The binder covers a mostly helical patch on a zinc ribbon domain-containing protein from Streptomycetaceae. Leucines and a valine form the middle of this surface, with charged side chains and stretches of loop around them. Every structure and binding outcome here is a prediction from a modeled complex, and none has been measured.

The target, which may be one domain of the full protein: MSAVDAVDAVSVPGAGGAVAALEAPPVPCPLCRVPADPVTLRCPSCREDLSVLFRLRYAGRIDYNRALEALAAGEGPLALGLLHRAVAAEPGLRPARDLLESLGGAGPEGGEPVGREGDTP

The starting design, an 89-residue minibinder: NRRREERRLRRRVIRQLRMILYLLDEGAGSLNSIEEAAKILKQMVGTPIGRKYYEKVKKLAEKGEFTEETSEELKRILREFIEEAEREQ

Backbone model:
Amino acid sequence: MSAVDAVDAVSVPGAGGAVAALEAPPVPCPLCRVPADPVTLRCPSCREDLSVLFRLRYAGRIDYNRALEALAAGEGPLALGLLHRAVAAEPGLRPARDLLESLGGAGPEGGEPVGREGDTP
Amino acid sequence: NRRREERRLRRRVIRQLRMILYLLDEGAGSLNSIEEAAKILKQMVGTPIGRKYYEKVKKLAEKGEFTEETSEELKRILREFIEEAEREQ
């Protein structure tokens, strides 16, 4: 009965419950004004490749989803790097900030003291 | 064939950079916007115009920060490229 560090159980394998990939809604084609195909990222009307627009619009979510994949693969350092990039790209991306905090990567500056009066009644 | 391929590349680069301009105009730019613009222009560094504007964007990216000032500078660089490229050179 030794205290073996079963650290593989420390990763977030559903421990928090709902750590799910974030959705990225279709982006409208700037020329045709129709939504891009969500799988191919092409405009169904003019067939323009909208992947540049998609990646830039949702850069934070893309990095967050890749961080989830890295965690599932046991790549903790990679996941932390991707989470830092996701928060830098989309500072308001709450799931990324929450996950980064739970992994101990955002402690220095990202976490202002919660004692601040954030409630505006 | 080569001229046709070069015209196709130029048109594709212009369209891709217009997507970045669209995002910048909506206030959705970031450091990723600068990096992506550089990657797109890199496709044309075999031409004088592509090399000229690639170097301008790369120098902007080296600042390592994204502010309203750098967003406006990126827009200016990209608009100038598109105007010059559409003039055939």

From the binder's first helix, Q16, M19, I20 and L23 lie across target residues E48, L50, V52, L53 and L56, while R15 and E26 form salt bridges with the target's E48 and R57. The second helix contributes E36 and I40. All mutations are in the binder, and each variant is built on, and compared with, the best design so far.

## Variant 1: R15K+E36I

Q: Is R15K+E36I a gain or a loss for binding?

A: A large predicted loss. Binder R15 pairs with target E48, while E36, on the second helix, pairs with target R55 and rests against V52 and L56. The variant has no reliable pose. Lysine keeps a positive charge whereas isoleucine removes a negative one, so E36I is the likelier suspect, though the two are not separated here.

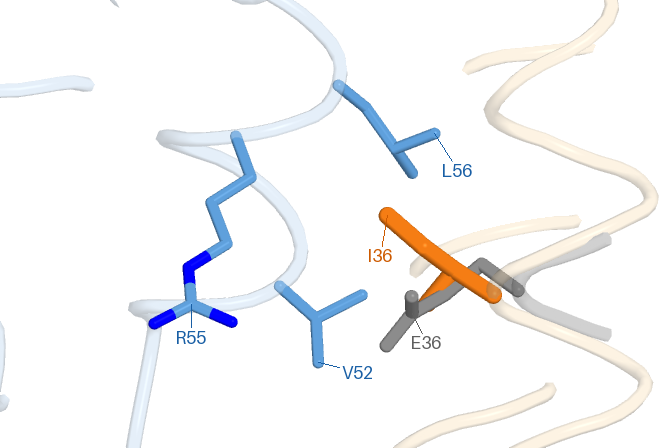
E36I near target V52, R55 and L56, with the old side chain gray, the new one orange and target residues blue. Each close-up shows one of several predicted models, with close polar atoms joined by dashes; the discussion ignores those that don't recur across predictions.

## Variant 2: M19V

Q: With M19V, is binding tightened or loosened?

A: Loosened, by the look of the prediction. M19 reaches from the first helix to target E48, L50 and L53. With valine there, the complex cannot be modeled confidently. A short, branched side chain probably lacks the reach this spot needs.

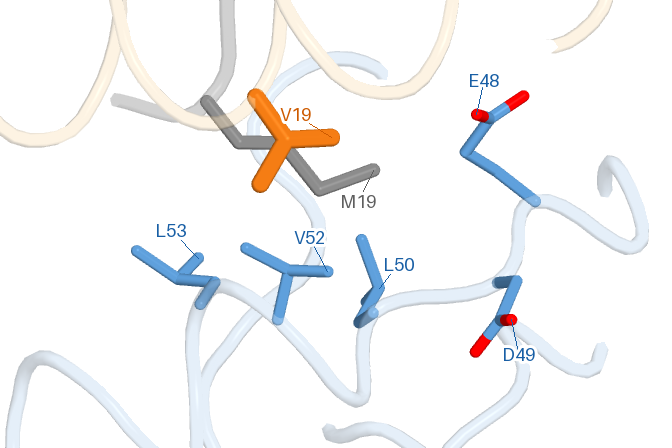
M19V with target E48, D49, L50, V52 and L53.

## Variant 3: Q16M+L23I

Q: Should Q16M+L23I go into an affinity-maturation round?

A: No; it is predicted to undermine binding. On the first helix, Q16 touches target V52, and L23 nestles against L53 and L56. Both replacements are hydrophobic, yet no dependable pose emerges. Isoleucine branches closer to the backbone than leucine and may fit poorly, but either mutation could be responsible.

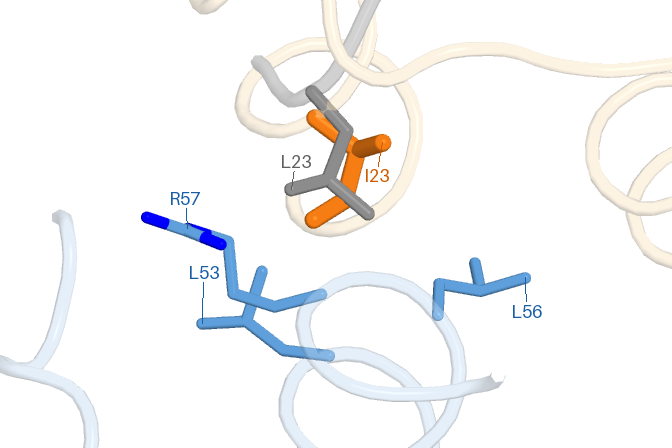
L23I with target L53, L56 and R57.

## Variant 4: E36R

Q: Does E36R bind more or less avidly than the best design so far?

A: Far less avidly, the prediction says. The binder's glutamate forms a salt bridge with target R55, and arginine would put a positive charge opposite another. The variant's placement is uncertain, but repulsion together with the missing bridge is a reasonable explanation.

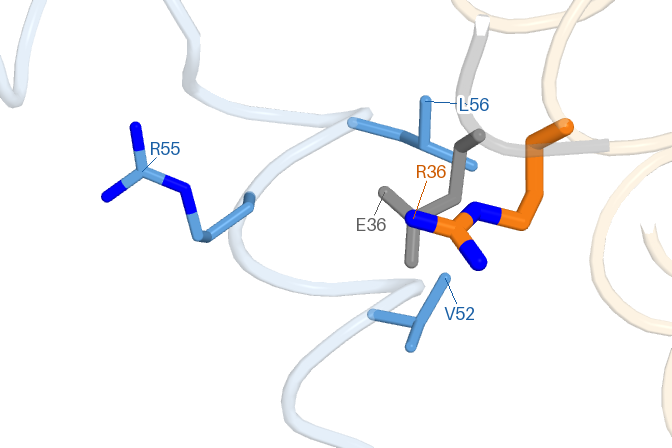
E36R with target V52, R55 and L56.

## Variant 5: S33F

Q: Would dropping S33F mean missing a better binder?

A: Yes; it is predicted to bind better. S33, on the second helix, only grazes target L56, whereas phenylalanine packs against it. The ring plausibly buries hydrophobic surface that serine leaves uncovered, outweighing a lost contact between binder E36 and target V52. S33F is carried forward.

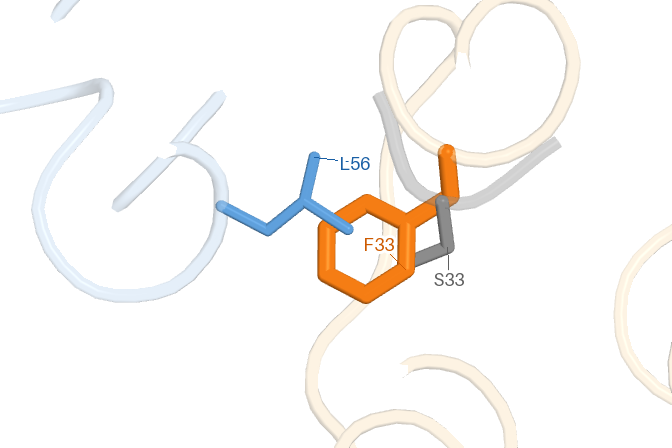
S33F beside target L56.

## Variant 6: F33Q

Q: Is binding impaired by F33Q?

A: Yes, severely, in the prediction. Glutamine replaces the ring that covers target L56, and the binder no longer settles into a trustworthy pose. A flexible, polar side chain seems a poor partner for that leucine, so F33 stays.

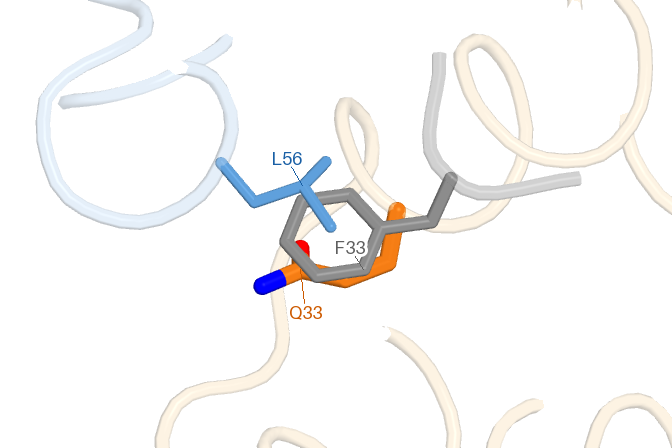
F33Q beside target L56.

## Variant 7: L23V+E36F

Q: Does L23V+E36F count as a gain or a loss?

A: A large loss is predicted. Valine shortens the binder side chain lying against target L53 and L56, and phenylalanine removes the acid that pairs with R55. With no reliable pose, the blame cannot be divided. Still, every variant lacking an acid at binder position 36 has fared very poorly.

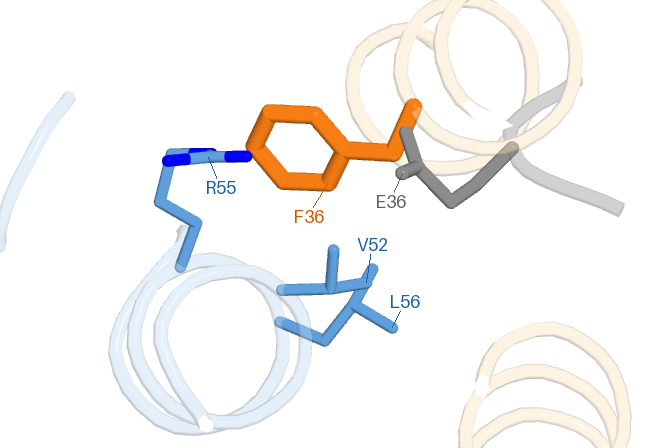
E36F with target V52, R55 and L56.

## Variant 8: L23F+N32Q

Q: Does L23F+N32Q tighten or loosen binding?

A: It loosens modeled binding a great deal. Binder L23 fits against target L53 and L56, while N32, on the second helix, merely brushes L56 and A59. The variant yields no convincing complex. Phenylalanine may be too bulky for the leucine's place, although N32Q could contribute.

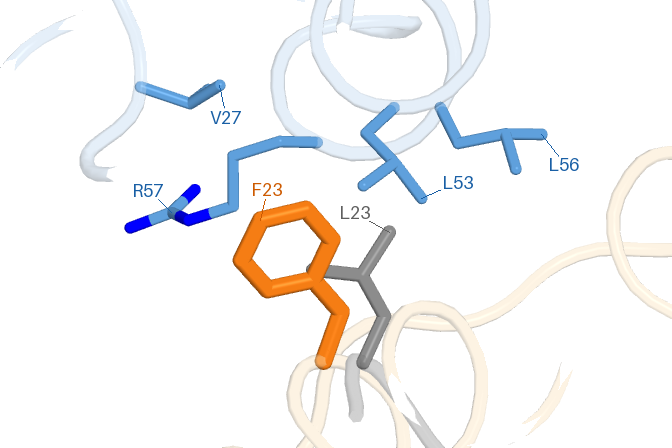
L23F with target V27, L53, L56 and R57.

## Variant 9: Y22Q+E26D

Q: Does Y22Q+E26D belong in an affinity-maturation round?

A: No; binding is expected to weaken. Y22, on the first helix, leans on target P30 and L53, but glutamine only skims P30. Binder Q16 also loses touch with target V52. E26 has no stable contact in the best design so far, and neither does D26, which points tentatively to the loss of tyrosine's broad ring.

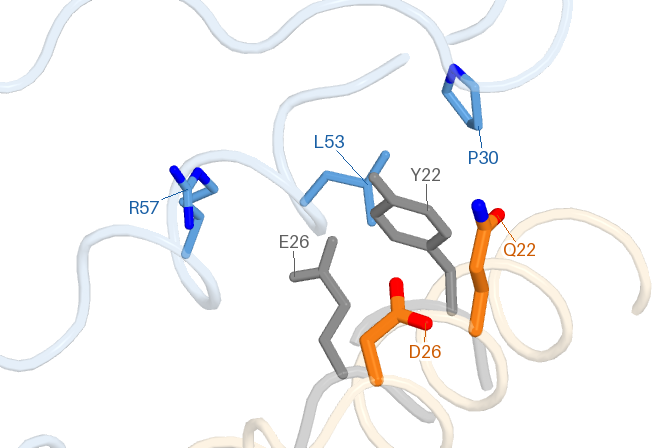
Y22Q+E26D with target P30, L53 and R57.

## Variant 10: R15K

Q: Does R15K alone bind more or less avidly?

A: About equally avidly, by prediction. Lysine keeps both the packing and the salt bridge that arginine makes with target E48, so either positive side chain appears to serve. This strengthens the suspicion that E36I causes the loss in variant 1. The design keeps R15.

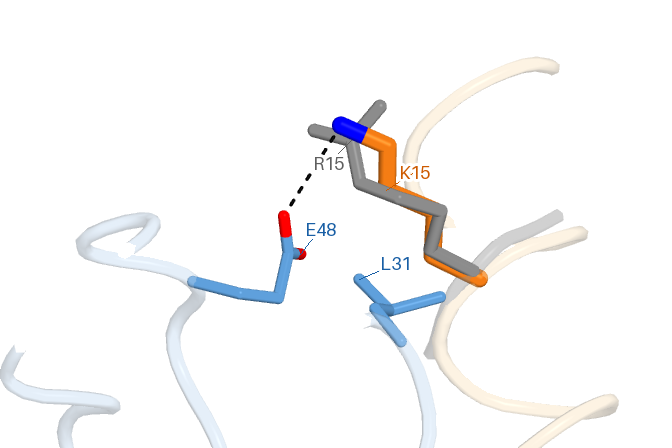
R15K with target L31 and E48.

## Variant 11: M19I+L23I

Q: Would leaving out M19I+L23I mean passing up a better binder?

A: No; predicted binding declines. Binder M19 and L23 together cover target E48, L50, V52, L53 and L56, and with isoleucines the pose becomes unreliable. Their individual effects are unknown, but the result echoes variants 2 and 3: branching next to the backbone seems to suit these positions poorly.

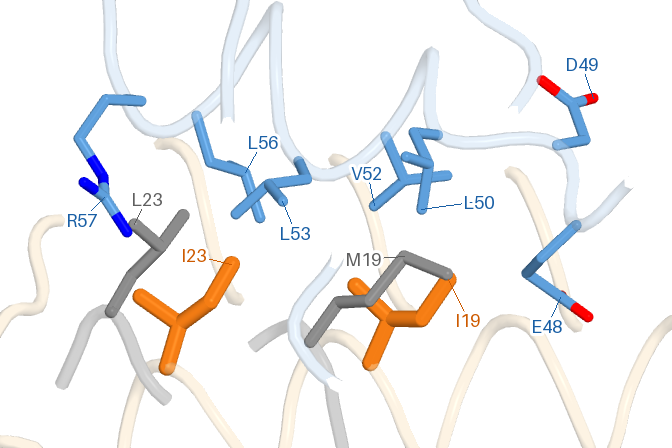
M19I+L23I with target E48, L50, V52, L53 and L56.

## Variant 12: Q16M+G29Y

Q: Does Q16M+G29Y impair binding?

A: Yes, according to the model. The binder shifts, and M16 meets target E48 where Q16 met V52. In the binder's loop, G29 grazes target A88, while Y29 finds no lasting partner.

Binder R15 gains contact with target L31, and E36 with V52. However, M19 lets go of E48, and Y22 of P30 and L53. The trade appears unfavorable, and either mutation might drive it.

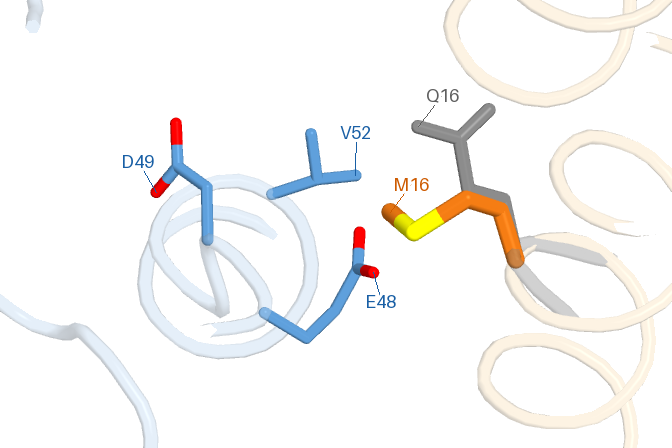
Q16M with target E48, D49 and V52, the old binder laid onto the new pose.

## Variant 13: M19Q

Q: Is M19Q a gain or a loss for binding?

A: A predicted gain. Methionine packs against target E48, L50, V52 and L53. Glutamine keeps the packing on L50, V52 and L53 and adds hydrogen bonds to the backbone of D49 and L53.

Here a target loop runs into a helix, an arrangement that often leaves backbone groups without partners. Glutamine has roughly methionine's reach, and its amide can both donate and accept hydrogen bonds, which likely explains the gain. M19Q is carried forward.

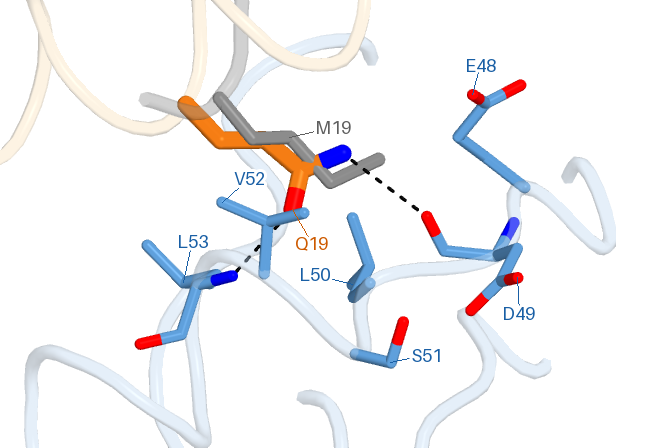
M19Q with target residues E48 through L53.

## Variant 14: F33I+I40L

Q: With F33I+I40L, is binding tightened or loosened?

A: Loosened, going by the prediction. Both second-helix positions pull back: I33 hardly reaches target L56, and L40 loses the hold I40 has on V52. Binder Q16 and Q19 also leave V52, and Y22 leaves L53. A new hydrogen bond from Q19 to target E48 and packing of E36 on V52 apparently fail to compensate. Hydrophobicity alone seems insufficient without the right shape.

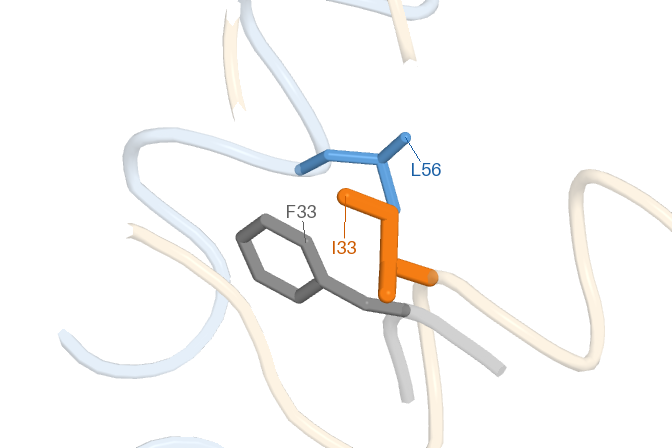
F33I beside target L56.

## Variant 15: A28E+E36D

Q: Should A28E+E36D go forward into affinity maturation?

A: Yes; it is predicted to boost binding. In the binder's loop, A28 has no regular partner, but E28 forms a salt bridge with target R57. D36, though shorter than glutamate, keeps the bridge to R55 and the packing on L56. Both acids complement target arginines, and this variant cannot say which matters more. Both are carried forward.

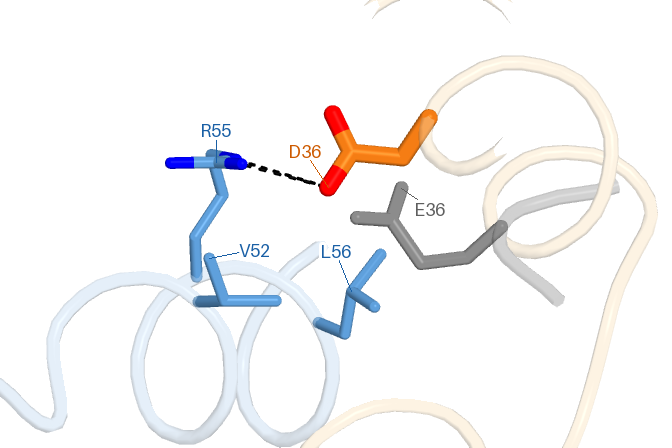
E36D with target V52, R55 and L56.

## Variant 16: I20V+N32H

Q: Does I20V+N32H bind more or less avidly than the best design so far?

A: More avidly, in the model. On the first helix, V20 keeps isoleucine's contact with target L56 but gives up V52. N32 only brushes target L56, A59 and A89, whereas H32 packs against A59, D63 and R85 and hydrogen bonds to D63 and R85.

Binder E35 also gains a salt bridge with target R85, and D36 packs against R55, while R15 loses its packing on E48. Histidine's ring, able to both pack and hydrogen bond, is an appealing explanation, but its effect is not isolated. Both mutations are carried forward.

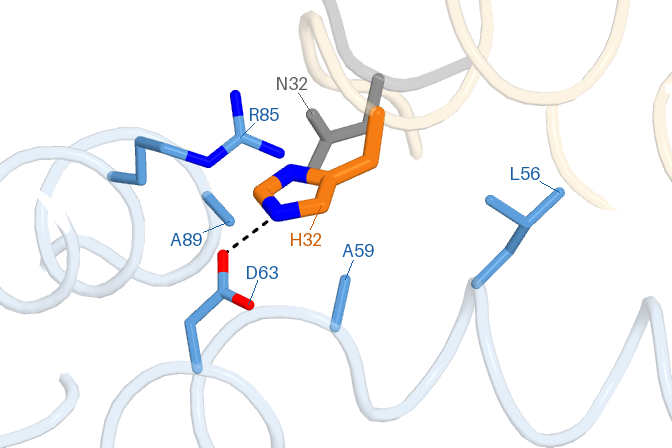
N32H with target L56, A59, D63, R85 and A89.

## Variant 17: R15K+E28A

Q: Would skipping R15K+E28A mean missing a better binder?

A: No; it is predicted to bind about the same. Binder K15 touches target E48 without arginine's salt bridge, A28 gives up the bridge to R57, and D36 loses its packing on R55. Those peripheral bridges seem to add little, hinting that E36D matters in variant 15. The design keeps R15 and E28.

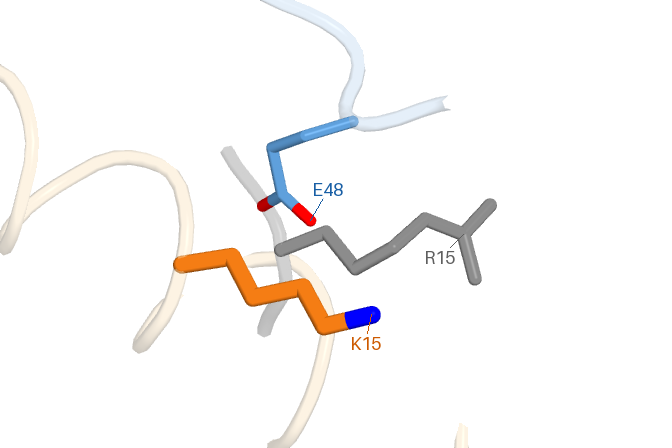
R15K beside target E48.

## Variant 18: F33K+E35R

Q: Is binding impaired by F33K+E35R?

A: Yes, the predicted damage is large. Binder K33 still packs on target L56, as phenylalanine does, and adds a hydrogen bond to its backbone, but R35 loses glutamate's bridge to R85. Binder H32 gains contact with target A89, while Q19 loses its packing on L50 and V52 and its hydrogen bond to the V52 backbone. Both mutations add positive charge near an arginine-rich surface, and either or both may be responsible.

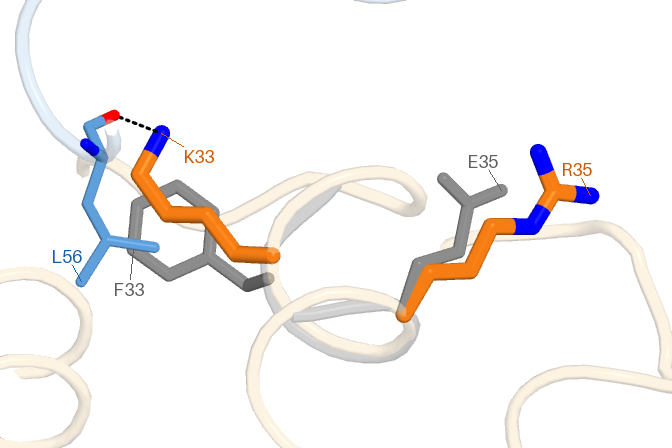
F33K beside target L56, the old binder laid onto the new pose.

## Variant 19: Q19E

Q: Does Q19E come out as a gain or a loss?

A: A large predicted loss. In the best design so far, Q19 hydrogen bonds to the backbone of target D49, V52 and L53 and packs on L50, V52 and L53. Glutamate has nearly the same shape but gives no credible pose. It cannot donate hydrogen bonds as the amide does, and it would bring a negative charge close to target E48 and D49, both plausible reasons for the drop.

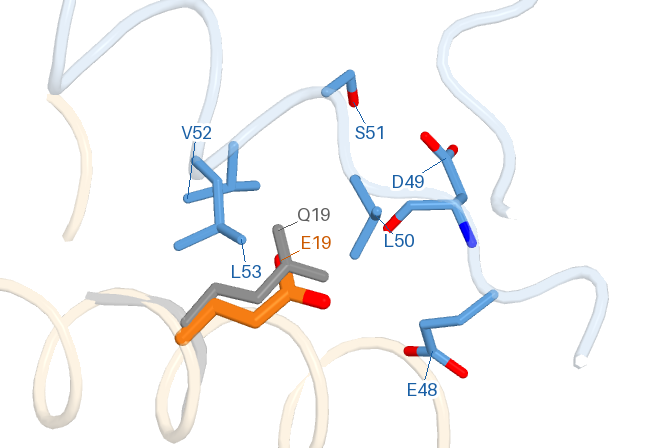
Q19E with target residues E48 through L53, the variant laid onto the earlier design's pose.

## The final design

The best design overall is variant 16, which carries M19Q+I20V+A28E+N32H+S33F+E36D. It is predicted to bind far better than the starting design, and its interface is modeled with confidence.

Its sequence: NRRREERRLRRRVIRQLRQVLYLLDEGEGSLHFIEDAAKILKQMVGTPIGRKYYEKVKKLAEKGEFTEETSEELKRILREFIEEAEREQ

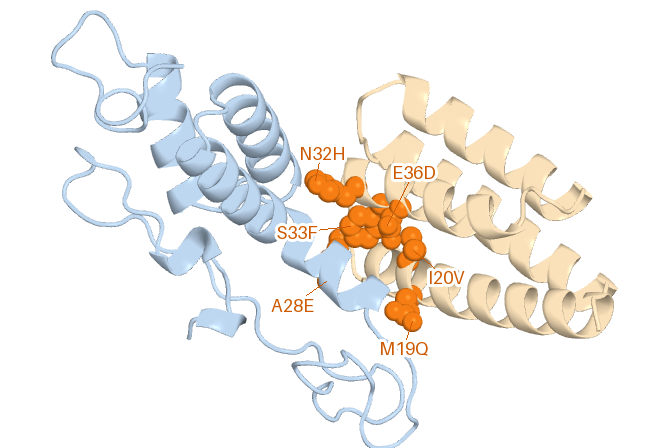
The whole final complex, with the target pale blue, the binder pale orange and side chains that differ from the start as orange spheres.

## What this target wants

The predictions favor close hydrophobic cover over target V52, L53 and L56. Binder F33 has the most direct support, with V20, L23 and I40 alongside it and Y22 reaching target P30. Every variant replacing L23 does worse, though always with a second mutation present.

At binder position 19, they favor a long, neutral side chain that can hydrogen bond to the target backbone, with glutamine the best of those tried. On the second helix, they favor an acid at 36 facing target R55. H32 against target D63 and R85, and E35 against R85, extend the interface, although neither is tested alone. The binder's edge is more forgiving: position 15 accepts arginine or lysine, and the salt bridge from 28 appears dispensable.

The predictions argue against valine, isoleucine or glutamate at binder position 19, against giving up the ring at 33 or the acid at 36, and against adding positive charge opposite the target's arginines.